# Nanobody variants against Immunity protein 22

The target, Immunity protein 22: MKTYYVWIGTFEECDFEEYWDNETYENETELWKKGQRAKPGEDLKCGFCKEMGLEEFDKKDFWFSVRTSLCNTRELAKDYIADLDEFERKCKEKGILEGNVIWGVSVDDFPDLEPEACGSMAYVGEVEC

The starting nanobody, numbered sequentially rather than by an antibody scheme: ELQLVESGGGLVQAGGSLTVSCAASGFEEVILRMGWSRQAPGKERELVAGIRRNQNANYADTVKGRFTISRDNAKNTLYLQMNSLKPEDTAMYYCARDLPSGDSRNNDPYWGQGTQVTVSG

All structures and changes in binding were predicted by computation, and none was confirmed by measurement.

## 1. E29D

The predicted effect of E29D on binding was neutral. In the binder's CDR1, E29 had hydrogen-bonded to target S65 and Y80, whereas the shorter aspartate only grazed that area. Those bonds therefore seemed to contribute little. The starting design remained the running best.

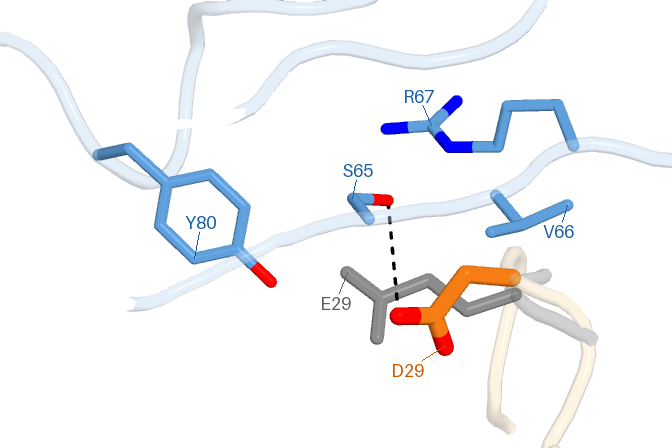
E29D beside target S65, V66, R67 and Y80, with the old side chain gray, the new one orange and the target's residues blue. Only one of the repeated predictions is pictured each time, with dashes for its possible hydrogen bonds; the text goes by what most predictions agree on, which may be fewer bonds.

## 2. L32F+R53Y

In the L32F+R53Y variant, predicted recognition of the target was better. In CDR1, L32 had touched target E17 and F64, and the larger phenylalanine also reached F16, W20 and V66. In CDR2, Y53 replaced a salt bridge to target E13 with packing against E13 and C14 and a backbone hydrogen bond to E17.

An aromatic ring plausibly filled the largely hydrophobic patch better than leucine, although neither edit was tested alone. Both were carried forward.

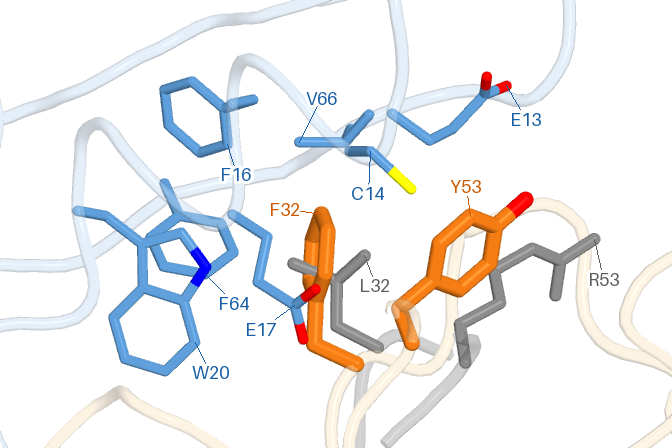
L32F+R53Y among target E13, C14, F16, E17, W20, F64 and V66.

## 3. R33G

When the binder took on R33G, its modelled engagement with the target was impaired. R33, in CDR1, had rested against target W20 and formed salt bridges with D21 and E23. Glycine held no lasting contact, and the binder shifted, suggesting that the arginine helped anchor it to this acidic patch. The edit was dropped.

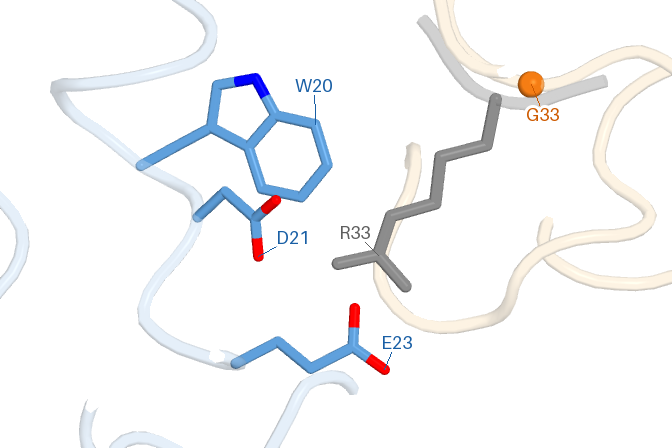
R33G beside target W20, D21 and E23.

## 4. E29D+D103N

Following E29D+D103N, the binder was predicted to bind the target more tightly. D29 again gave up the hydrogen bonds to target S65 and Y80. In CDR3, the neutral N103 settled against target W63, where aspartate had made no stable contact, and binder E28 gained a salt bridge to target K78.

The earlier neutrality of E29D pointed toward D103N, though that test had used a different background. The pair became part of the running best.

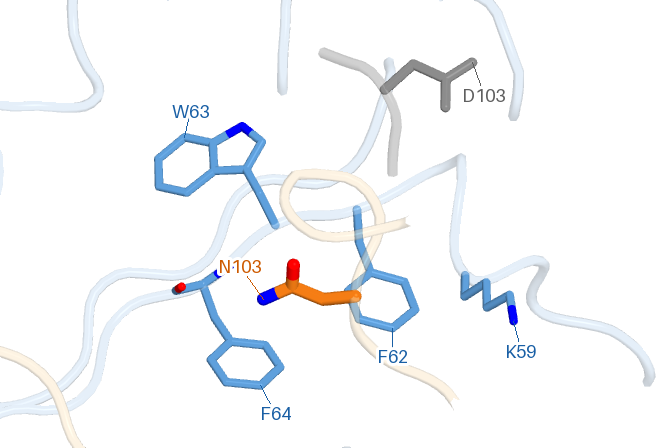
D103N near target K59, F62, W63 and F64, with the old binder laid onto the new pose.

## 5. F32L+Y53R

The computed effect of F32L+Y53R on binding was strongly negative. Leucine lost the ring's contacts with target F16, W20 and V66. Arginine restored the salt bridge to target E13, but the binder moved, and its residues 53 and 54 lost their backbone hydrogen bonds to target E17. Charge pairing apparently could not replace that fit, and neither edit was kept.

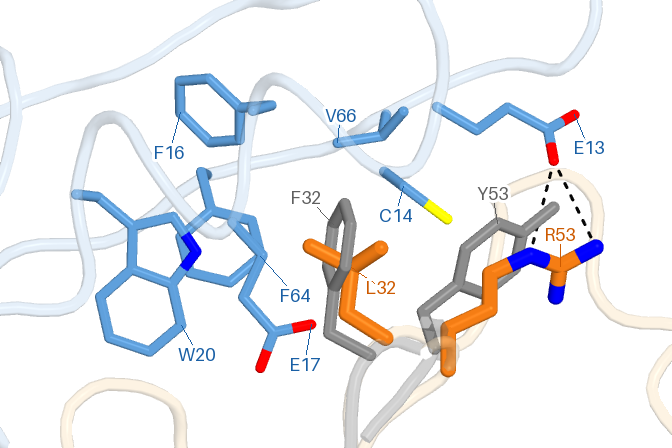
F32L+Y53R among target E13, C14, F16, E17, W20, F64 and V66.

## 6. F32L+N103G

In the F32L+N103G variant, predicted recognition was poorer. In a shifted pose, L32 touched only target F64, while G103 left target W63 and merely brushed D58 and F62. Both edits removed packing, so the loss could not be assigned to either alone. The running best stood.

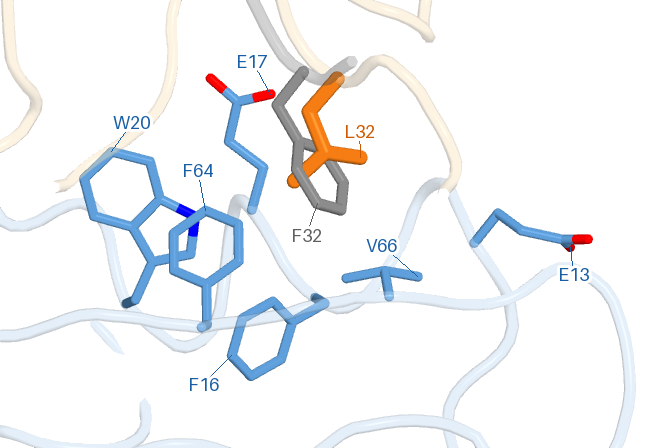
F32L among target E13, F16, E17, W20, F64 and V66.

## 7. V30W+N103W

With V30W+N103W, the binder's engagement was expected to be severely impaired. In CDR1, V30 had lain against target E13 and V66, its backbone hydrogen-bonded to that of V66, and N103 had touched target W63. The variant could not be placed reliably, so crowding by the bulky tryptophans remained a conjecture. Both edits were discarded.

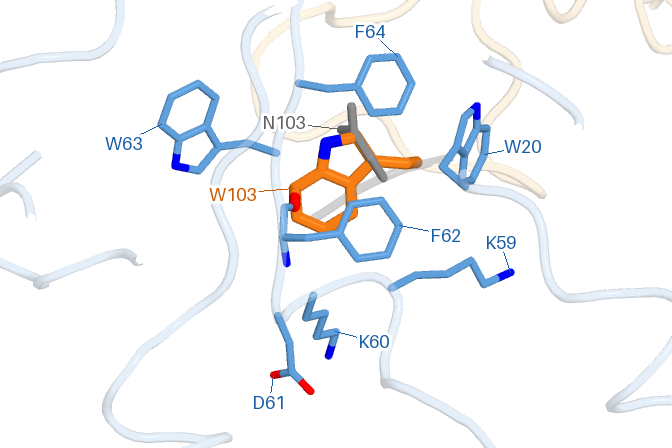
N103W near target W20 and K59 through F64.

## 8. R33D

Following R33D, the binder was predicted to bind far less tightly. No dependable pose emerged, but the edit put a negative charge where arginine had paired with target D21 and E23. Repulsion could explain why it fared worse than glycine. R33 was retained.

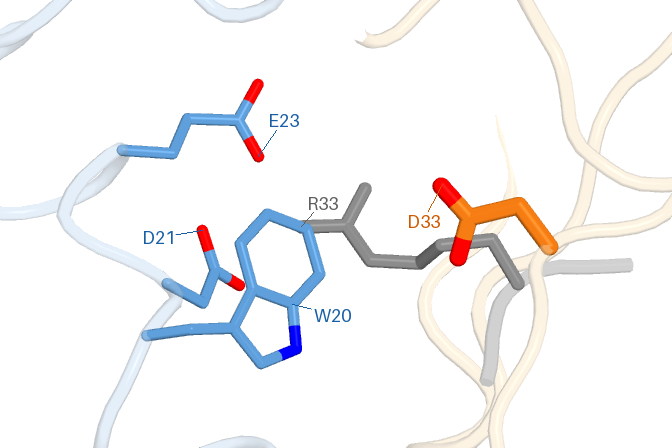
R33D beside target W20, D21 and E23.

## 9. V30Y+F32V

The predicted effect of V30Y+F32V was negative. Y30 leaned on target R67, and the small V32 kept none of the phenylalanine's contacts. The backbone hydrogen bond with target V66 passed from binder position 30 to I31, while binder E28 lost its salt bridges to target R67 and K78. CDR1 appeared to have slipped along the target strand, and the variant was set aside.

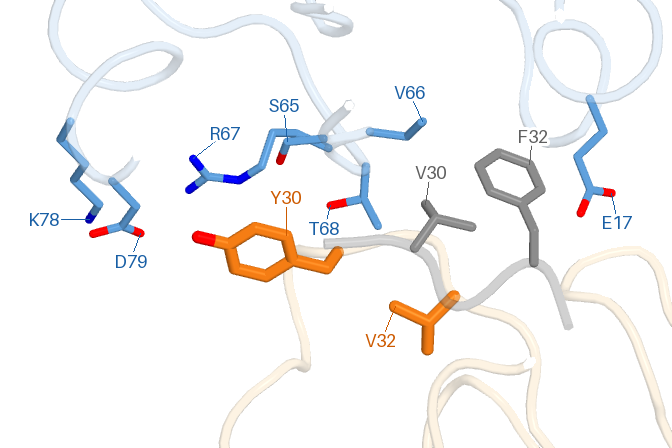
V30Y+F32V near target E17, S65 through T68, K78 and D79.

## 10. F32R+Y53T

In the F32R+Y53T variant, computed recognition was far poorer. The edits removed the rings that had met the target's hydrophobic patch and its E13 and C14, and the new contacts were too uncertain to read. Burying an arginine among target F16, W20 and F64 would probably have been costly, though Y53T may also have contributed. Neither was kept.

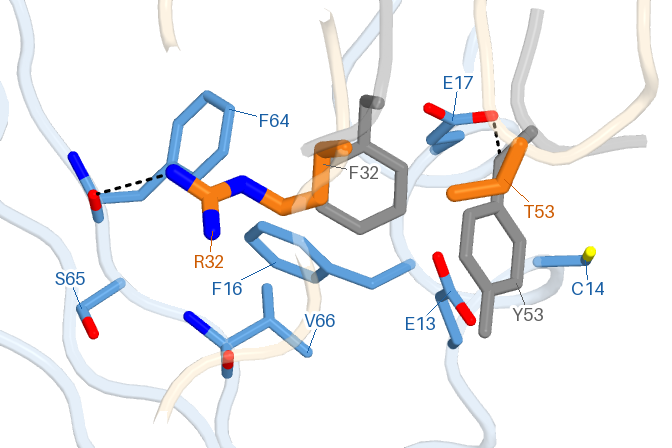
F32R+Y53T near target E13, C14, F16, E17 and F64 through V66.

## 11. N54Y+S104L

When the binder took on N54Y+S104L, its predicted engagement was greatly impaired. In CDR2, N54 had touched target E17 and made a backbone hydrogen bond to it, whereas S104 in CDR3 had no regular partner. Without a trustworthy pose for the larger side chains, the cause stayed unresolved. The running best was unchanged.

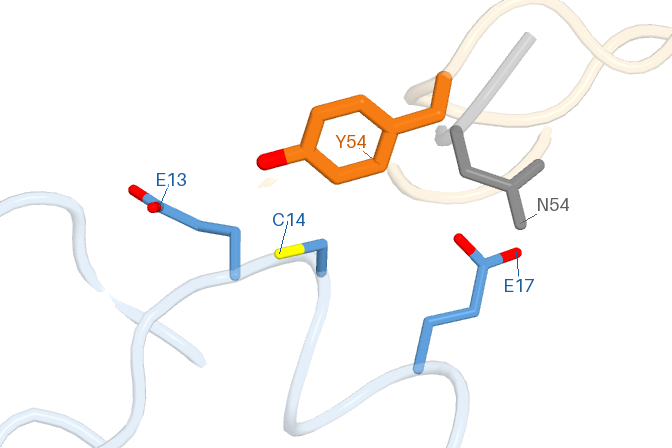
N54Y beside target E13, C14 and E17.

## 12. R33Y

Following R33Y, the binder was expected to bind less tightly. Tyrosine lost the salt bridges to target D21 and E23 and found no stable substitute. Together with the glycine and aspartate variants, this suggested that the site called for positive charge, with bulk alone insufficient. The edit was dropped.

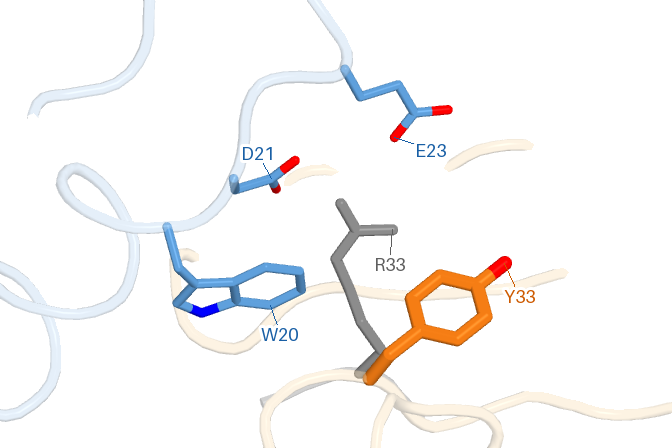
R33Y beside target W20, D21 and E23.

## 13. L99D

The modelled effect of L99D on binding was positive. In CDR3, L99 had made no persistent contact, but aspartate lay against target W20. Binder N107 gained hydrogen bonds to the backbone of target K59 and F62, while binder N103 left target W63. The benefit may thus have come from a resettling of the loop. L99D joined the running best.

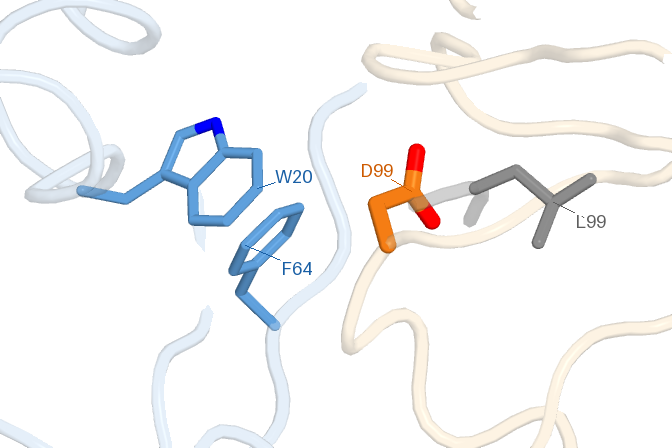
L99D near target W20 and F64, with the old binder laid onto the new pose.

## 14. N103D

In the N103D variant, predicted recognition was intact. N103 no longer had a steady partner, and aspartate only skimmed target Y80, which may explain the tolerance. A new hydrogen bond between the backbones of binder G102 and target F64 brought no clear advantage, and N103 stayed.

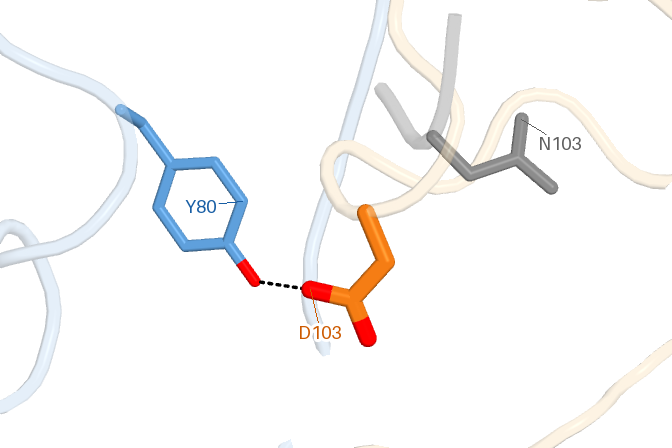
N103D beside target Y80.

## 15. R52Y+P100E

With R52Y+P100E, the binder's computed engagement was severely impaired. In CDR2, Y52 exchanged salt bridges to target D21 and E23 for a hydrogen bond to E23. In CDR3, P100 had nestled against target W20, K59, F62 and F64 and paired with the backbone of F64, but glutamate kept only the W20 contact. Binder N107 also lost its hydrogen bonds.

The missing positive charge, the loss of proline's rigid ring, or both could have been responsible. Neither edit was kept.

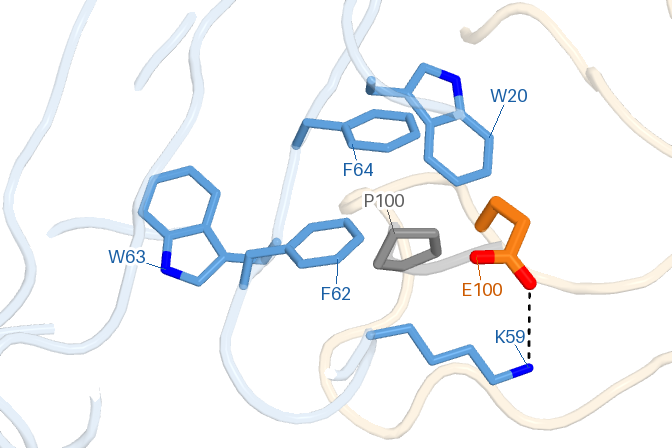
P100E among target W20, K59, F62, W63 and F64.

## 16. D98E

Following D98E, the binder was predicted to bind about as tightly as the running best. In CDR3, D98 had formed a salt bridge with target K59, which the longer glutamate scarcely touched. Either the bridge mattered little or a new hydrogen bond from binder D29 to target S65 offset its loss. D98 was retained.

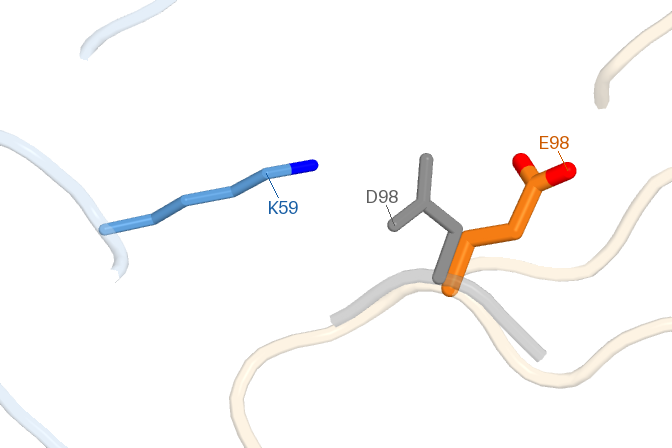
D98E beside target K59.

## 17. V30H+N54R

The predicted effect of V30H+N54R was strongly negative. Larger side chains replaced V30, which had adjoined target E13 and V66, and N54, which had met target E17. Poor steric fit was plausible, but no reliable arrangement was obtained to show it. Both edits were discarded.

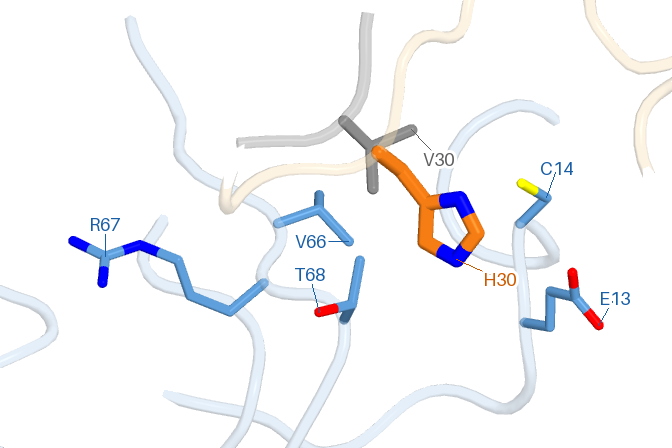
V30H near target E13, C14, V66, R67 and T68.

## What the target wanted from a binder

The best design overall carried E29D+L32F+R53Y+L99D+D103N. It was predicted to bind far better than the start, through a confidently modelled interface.

Its sequence: ELQLVESGGGLVQAGGSLTVSCAASGFEDVIFRMGWSRQAPGKERELVAGIRYNQNANYADTVKGRFTISRDNAKNTLYLQMNSLKPEDTAMYYCARDDPSGNSRNNDPYWGQGTQVTVSG

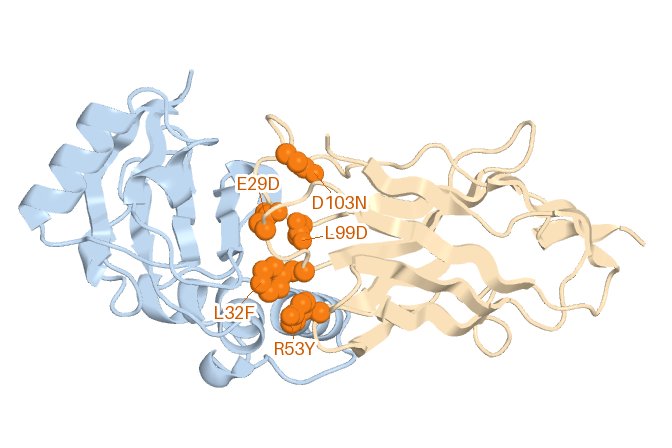
The final complex, with the target pale blue, the binder pale orange and side chains that differ from the start as orange spheres.

The predictions favored phenylalanine at binder position 32, against target F16, W20, F64 and V66, together with tyrosine at 53, against target E13 and C14. They also favored arginines at binder positions 33 and 52, facing the acidic target D21 and E23, though only R33 was tested alone.

Compact binder residues accompanied the backbone hydrogen bonds: V30 with target V66, N54 with target E17 and P100 with target F64. Aspartate was preferred to leucine at binder position 99, beside target W20. Binder E28 paired with target R67 and K78, and binder N107 bonded to the target backbone, but neither was varied. Conservative edits were tolerated at binder positions 29 and 98, and at 103 once D99 was present.

The predictions disfavored removing or reversing the charge of binder R33. They also disfavored variants that made position 32 smaller or charged, enlarged 30 or 54, or replaced R52 and P100, although all of that evidence came from paired edits.